Hydrogenase maturation protease (Acidobacteriota) minibinder: changes at the interface, mutant by mutant

The target is a hydrogenase maturation protease from Acidobacteriota.

Target sequence: MPGAKAKKYRALLLCCGHMDRGDDAIGPLCASALEDRRIPVRNVQGETSEMLDAWQQAESVIVVDAISSRKTPPGTLIRIDSADAAFQPEAARCSTHGLGLAQAVKLGRVLKCLPEKLILMGLEAESFEWAATLSPPVAAAMPALLDAIEAEWRKLTIAPARARR

Starting binder, 68 residues: SYLIRRAREYARRGDYERIAELIVEAVRRREPELAEEAARVLAELRDESREAFRSAVRELYRRLEEQQ

Computed backbone of the complex, before any changes:
């Protein structure tokens, strides 16, 4: 009964952010680079209803965003599964734009419509000032982030045979 | 079910506040089947009108926040 619901997508990759707000460009820049790797990406603003709509369509979701936890140096790679106790969607940049990711997670738990896997991936940001480029430590970490996202995407889209142990 | 029938009636009238009230009530009862019905109501609203869905989600969050 629960496992019988067919989702439209096995996995969705959502990139949040804005190109002209310094490190808020992490998401859009990832989206461009991942499309070059032939990985399907959905650019999103991260608004709560938009996130809930996407989550209801997929078994697993990766959200790519800038992180503002102030607990790690800028450029630190962050990967947090919603099942981890350390999962803090409030740290995601898109959670600061009105009703965002944190509120979507709260509603998704209440409505029992969170995906089986919800993974937040990104880099700790240094600055969101008006700027056309990433800060140096964030820019230096972008290749590692892209490789990690691709690895995660492959696990989510190929792994049904491996889920059997 | 009764929740979905009432929600569809309110959706035809554009009464998104009443739809949000029904969903809050279903959530407060803490029954898995009612939570699934509530999610289904939102999915049907989303399929009919993105603006209506956005409005209902905003009202739903506002009411849940008021409980805090």
């Amino acid at each position: 009964m629960p496992g019988a619901k067919a989702k439209k997508y096995r996995a969705l990759l959502l990139c949040c952010g804005h190109m002209d707000r310094g490190d808020d460009a992490i998401g859009p820049l990832c989206a461009s680079a991942l499309e070059d790797r032939r990985i399907p990406v959905r650019n999103v603003q991260g608004e709560t209803s938009e996130m809930l709509d996407a989550w209801q369509q997929a078994e697993s979701v990766i959200v790519v965003d800038a992180i503002s936890s102030r607990k790690t140096p800028p450029g630190t790679l962050i990967r947090i599964d919603s099942a981890d106790a350390a999962f803090q969607p409030e740290a995601a940049r898109c959670s600061t734009h009105g009703l965002g990711l944190a509120q979507a997670v709260k509603l998704g738990r209440v409505l029992k419509c969170l995906p089986e896997k919800l993974i937040l991936m990104g880099l700790e940001a240094e600055s969101f000032e008006w700027a056309a480029t990433l800060s140096p430590p964030v820019a230096a970490a972008m290749p590692a982030l892209l490789d990690a996202i691709e690895a995660e995407w492959r696990k989510l889209t190929i792994a049904p045979a491996r889920a059997r142990r | 079910s009764y929740l979905i029938r009432r929600a569809r009636e309110y959706a035809r009238r554009g009464d998104y506040e009443r739809i949000a009230e029904l969903i809050v009530e279903a959530v407060r009862r803490r029954e898995p089947e009612l939570a699934e019905e509530a999610a289904r109501v939102l999915a049907e609203l989303r399929d009919e009108s993105r603006e209506a869905f956005r409005s209902a989600v905003r009202e739903l969050y506002r009411r849940l926040e008021e409980q805090q």

The structures are computed models, and whether each change strengthens, weakens or keeps binding is likewise a computed judgment, not a measurement.

1. The first mutant is A35I, on helix 3 of the binder, and it is predicted to be beneficial. In the starting design, A35 rests against the target's K112. I35 keeps that contact and also reaches the target's L111. The likely reason is size: isoleucine offers more greasy surface than alanine to a leucine neighbor. A35I is carried forward, so the running best now has I35.

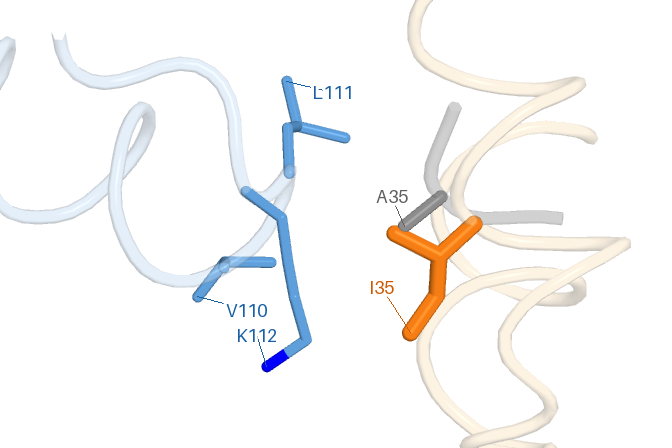
Close-up of A35I with the target's V110, L111 and K112; the old side chain is gray, the new one orange and the target's residues blue. Throughout, dashed lines are the polar contacts of just the one model drawn; the text follows the consensus of the predictions, so the two can differ.

2. Next comes the double mutant Y61R/E65K, both on helix 4. Predicted affinity falls sharply. In the running best, Y61 lies against the target's Q103 and L107, while E65 forms a salt bridge with the target's K106. The mutant has no reliable modelled pose, so its new contacts can't be read. Charge is a plausible culprit, since both changes put a positive group near a lysine, but the pair can't be split into separate effects. The running best stays.

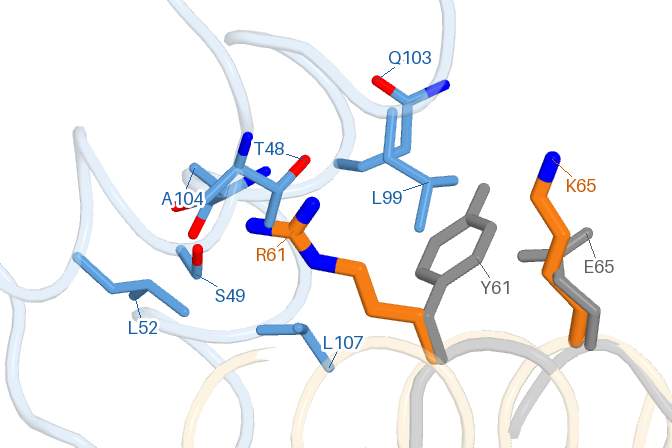
Close-up of Y61R/E65K, laid onto the earlier design's pose, with the target's T48, S49, L52, L99, Q103, A104 and L107.

3. L42A trims a helix 3 leucine down to a methyl group, and it is expected to hurt binding badly. L42 makes only slight contact with the target's L111, and the model gives no dependable placement for A42. Losing hydrophobic bulk probably contributes, but so light a contact doesn't by itself account for so large a drop. The change is dropped.

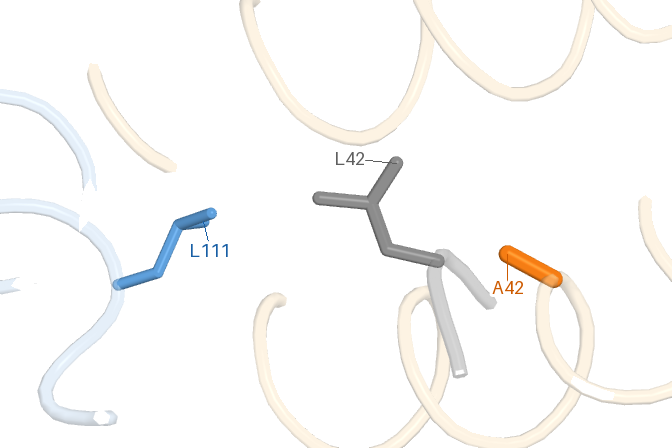
Close-up of L42A, laid onto the earlier design's pose, with the target's L111.

4. A38Q sits one helical turn before L42, and it is predicted to be strongly deleterious. A38 only grazes the target's L111 in the running best. Once glutamine replaces it, the modelled complex is no longer trustworthy. A plausible reading is that a longer, polar side chain is a poor neighbor for leucine where a small alanine fitted. The running best keeps A38.

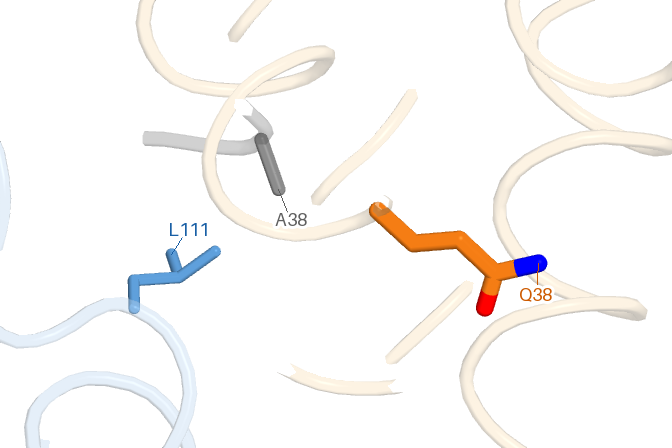
Close-up of A38Q with the target's L111.

5. With R46Y, helix 3 loses an arginine, and predicted affinity falls by a large margin. R46 does a lot in the running best: it lies against the target's D53, forms a salt bridge with it and hydrogen-bonds to Q56. No confident arrangement is found for Y46. Tyrosine is neutral at ordinary pH, so it can't replace the salt bridge to an aspartate, which probably explains much of the loss. R46 stays.

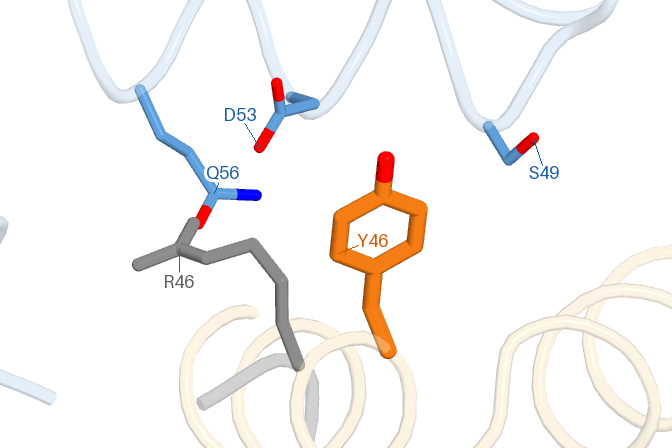
Close-up of R46Y with the target's S49, D53 and Q56.

6. D47E is the mildest swap on paper, one acid for another that is a single carbon longer. It is still predicted to be harmful, though not drastically. Neither D47 nor E47 of the binder holds a steady contact with the target, so the contacts don't explain the result. The running best is unchanged.

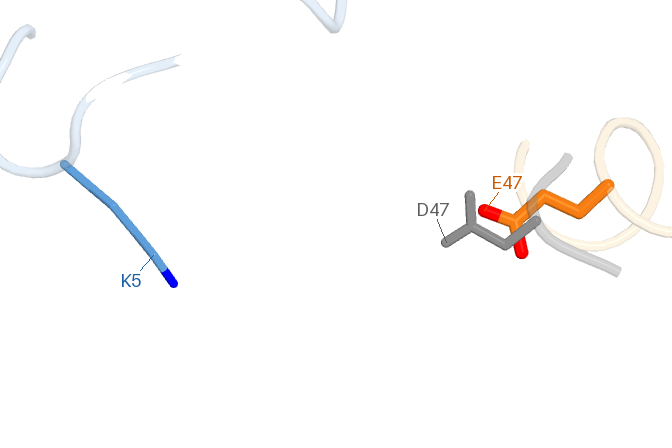
Close-up of D47E with the target's K5.

7. L64P places a proline in helix 4, and the prediction is a severe loss. L64 touches the target's L107 and V110 only lightly, and P64 comes with no usable pose. The probable cause lies in the binder's own fold: proline disrupts the regular hydrogen bonding of a helix, and this helix carries many of the contacts with the target. The change is rejected.

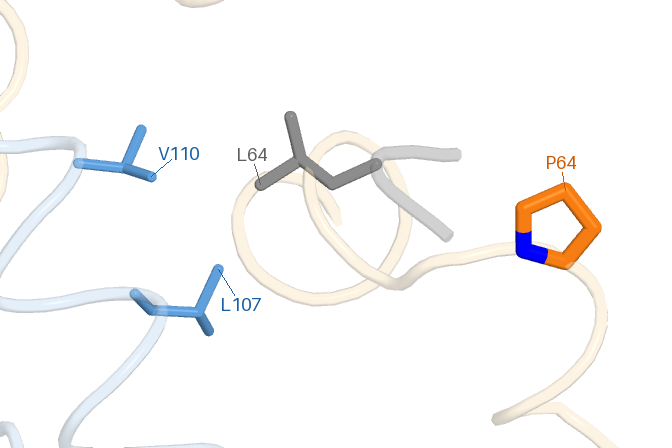
Close-up of L64P, laid onto the earlier design's pose, with the target's L107 and V110.

8. L42M returns to position 42 with a side chain of similar size, and it is predicted to be neutral. M42 makes the same light contact with the target's L111 that L42 does. Both residues are hydrophobic and similarly bulky, which fits the lack of any real difference. With nothing gained, the running best keeps L42.

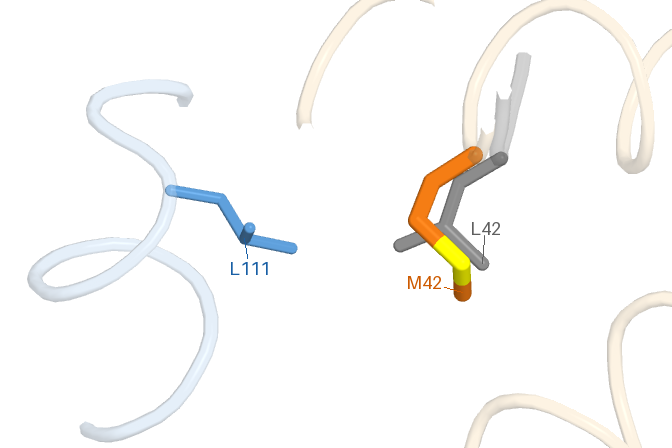
Close-up of L42M with the target's L111.

9. L42Y tries an aromatic ring at the same place, and it is expected to hurt a great deal. The slight touch on the target's L111 can't be followed into the mutant, because Y42 has no well-defined modelled position. Tyrosine is larger than leucine and carries a polar hydroxyl, so a poor fit is the simplest inference. L42 remains.

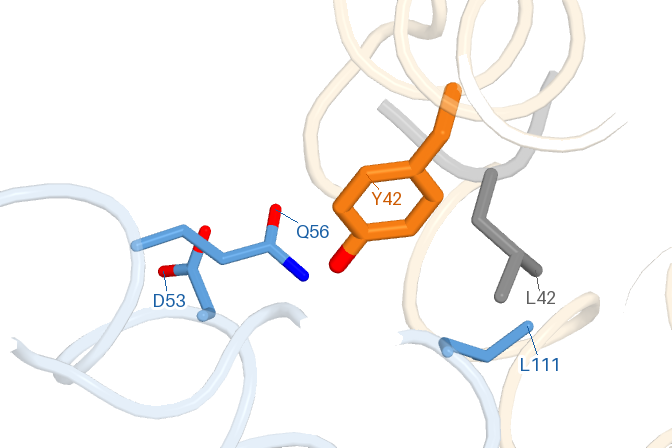
Close-up of L42Y, laid onto the earlier design's pose, with the target's D53, Q56 and L111.

10. R50M/F53E changes two residues near the start of helix 4, and predicted affinity drops steeply. F53 lies against the target's S49 and D53, whereas R50 has no steady contact in the running best. The mutant's pose is too uncertain to interpret. Glutamate at 53 would put a negative charge beside an aspartate, a likely source of repulsion, but the share owed to R50M is unknown. Neither change is kept.

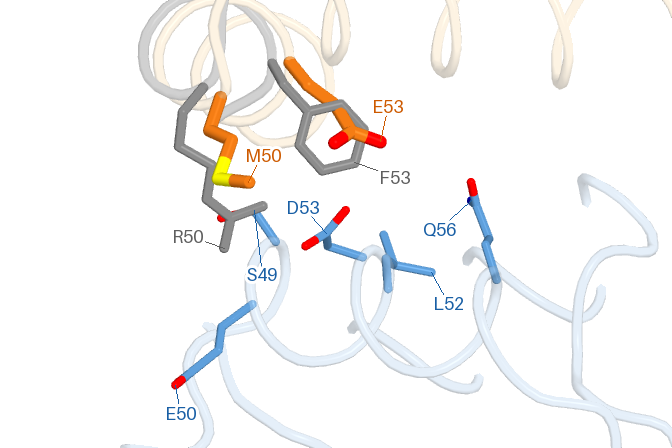
Close-up of R50M/F53E, laid onto the earlier design's pose, with the target's S49, E50, L52, D53 and Q56.

11. V27Q/I35A pairs a helix 2 change with a return to the original alanine at 35, and it is predicted to be very harmful. V27 rests on the target's V110, and I35 on L111 and K112; neither replacement has a reliable pose. The first mutant already showed alanine to be the weaker choice at 35. The drop here looks larger than that step, so V27Q probably adds harm of its own, perhaps by setting a polar group against a valine. The running best holds.

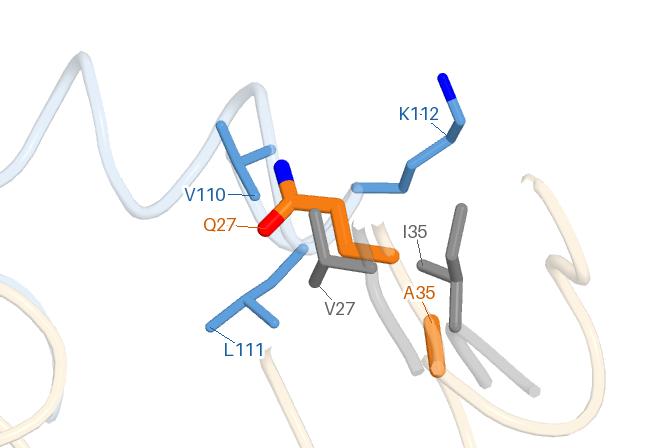
Close-up of V27Q/I35A, laid onto the earlier design's pose, with the target's V110, L111 and K112.

12. L42I/R58M joins a subtle reshaping on helix 3 to the loss of a charge on helix 4, and it is predicted to be deleterious. L42 brushes the target's L111 and R58 brushes its E47, but the mutant's own contacts can't be modelled with confidence. Methionine can't offer a positive charge to E47, which may matter. Whether that or the isoleucine costs more remains open. Both changes are discarded.

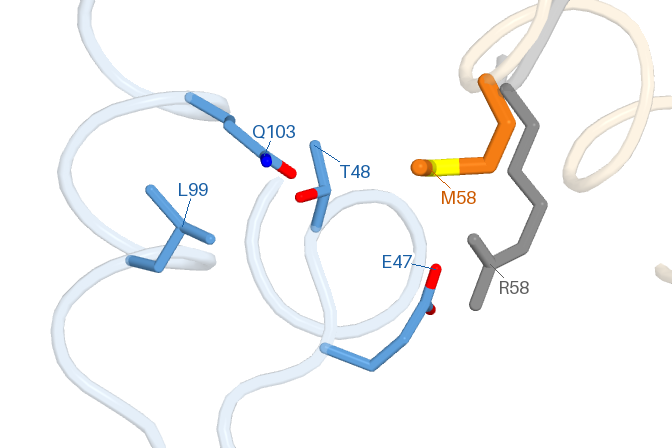
Close-up of R58M with the target's E47, T48, L99 and Q103.

13. V27L/Y61I keeps both positions hydrophobic, yet predicted affinity falls. L27 still rests on the target's V110, just as V27 does. I61, however, leaves Q103 and L107 and lies against T48 instead. Elsewhere, R58 gains a salt bridge with the target's E47, while E65 loses its own with K106. The lost tyrosine contacts are the likelier problem, since isoleucine lacks the long aromatic side chain, but the two changes were made together. The running best stays.

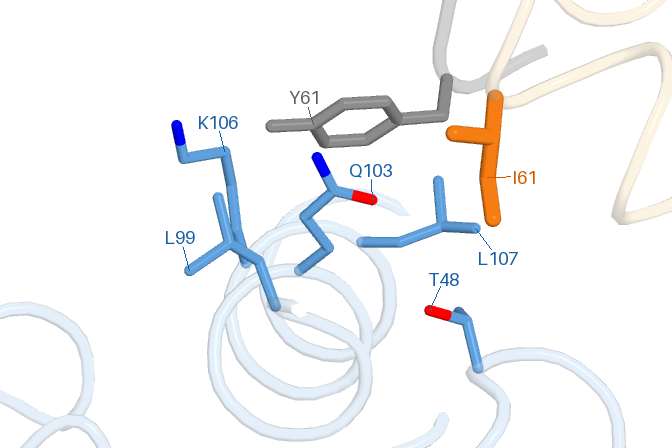
Close-up of Y61I with the target's T48, L99, Q103, K106 and L107.

14. A43F puts an aromatic ring on helix 3, and predicted affinity rises by a large margin. A43 merely skims the target's Q56. F43 fills in against L52, Q56 and C113, and L60 of the binder now also reaches L111. R46 gives up its hydrogen bond to Q56, a loss the prediction evidently tolerates. The added hydrophobic surface is the probable reason. A43F is carried forward into the running best.

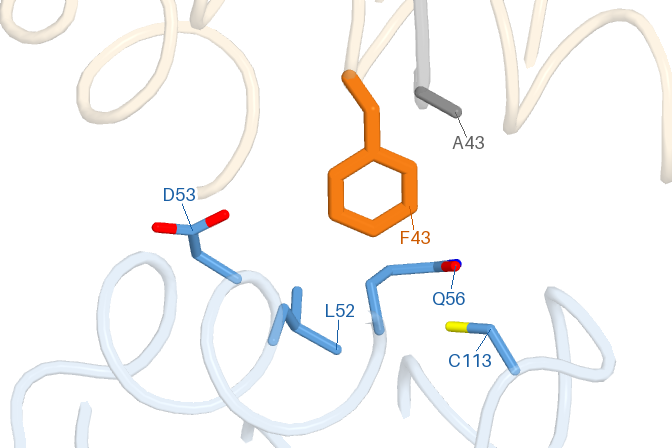
Close-up of A43F with the target's L52, D53, Q56 and C113.

15. A7G/R58H combines a helix 1 change with one on helix 4, and it is predicted to be helpful. Residue 7 has no steady contact with the target before or after. At 58, arginine lies against the target's L99; histidine keeps that contact and adds a hydrogen bond to E47. That makes R58H the more visible candidate for the gain, though A7G was never tried alone. Both changes join the running best.

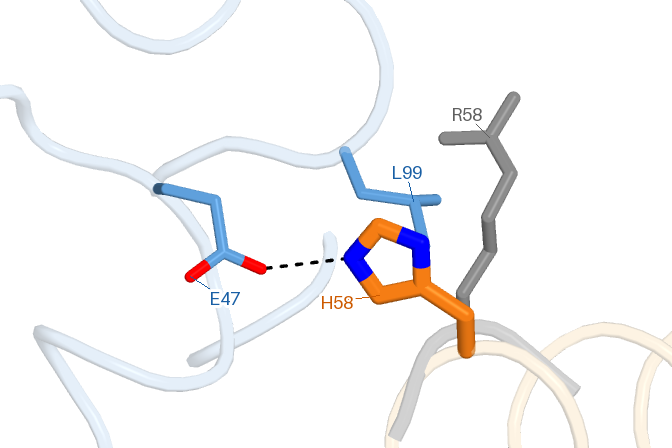
Close-up of R58H with the target's E47 and L99.

16. R50N/Q68E alters helix 4 and the loop at the binder's end, and it is expected to hurt severely. In the running best, R50 forms a salt bridge with the target's D53, and Q68 lightly touches K106. N50 and E68 hold neither contact. Y61 gains K106, but R54 loses E47, V57 loses L52 and H58 loses its hydrogen bond to E47. Asparagine has no charge to pair with D53, a likely part of the cause, though Q68E can't be cleared. Neither change is adopted.

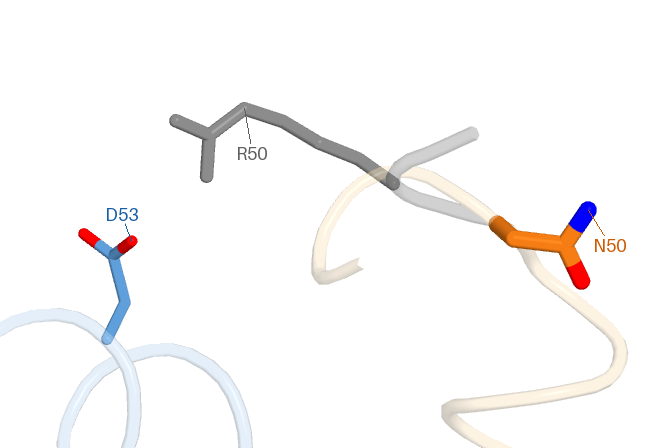
Close-up of R50N with the target's D53.

The overall best is therefore the A7G/R58H mutant, which also carries A35I and A43F. Its predicted affinity is far above that of the starting design, and its modelled interface is confident.

Final binder: SYLIRRGREYARRGDYERIAELIVEAVRRREPELIEEAARVLFELRDESREAFRSAVHELYRRLEEQQ

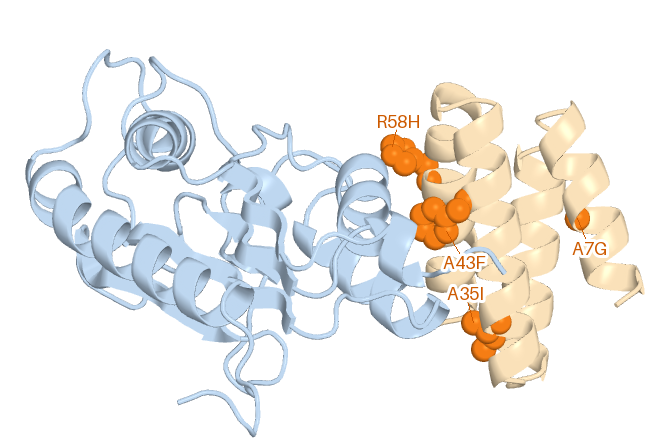
The whole final complex, with the target in pale blue, the binder in pale orange and the side chains that differ from the start as orange spheres.

What does this target want from a binder? The predictions favor a hydrophobic strip flanked by charges that match. Along the strip, I35 meets the target's L111, F43 covers L52 and Q56, V27 sits on V110, and L60 reaches L107 and L111. Position 35 favors isoleucine over alanine, and 43 favors phenylalanine over alanine. Position 42 accepts leucine or methionine, while alanine and tyrosine both fare badly there. Position 38 is best left small, judging by the one replacement tried.

Around the strip, the target's acids call for positive partners: R46 and R50 pair with D53, and R54 with E47. H58 adds a hydrogen bond to E47 and a contact with L99. At the other end, the target's K106 suits an acid, E65. Y61 is best kept aromatic, since both replacements came out worse, though each was tested alongside another change. F53 also seems worth keeping, with the same caution.

The things to avoid are proline within helix 4, lost or reversed charges opposite D53 and K106, and polar side chains facing V110 or L111. D47E is a reminder that even a residue without target contacts can matter in the prediction, for reasons the contacts don't show.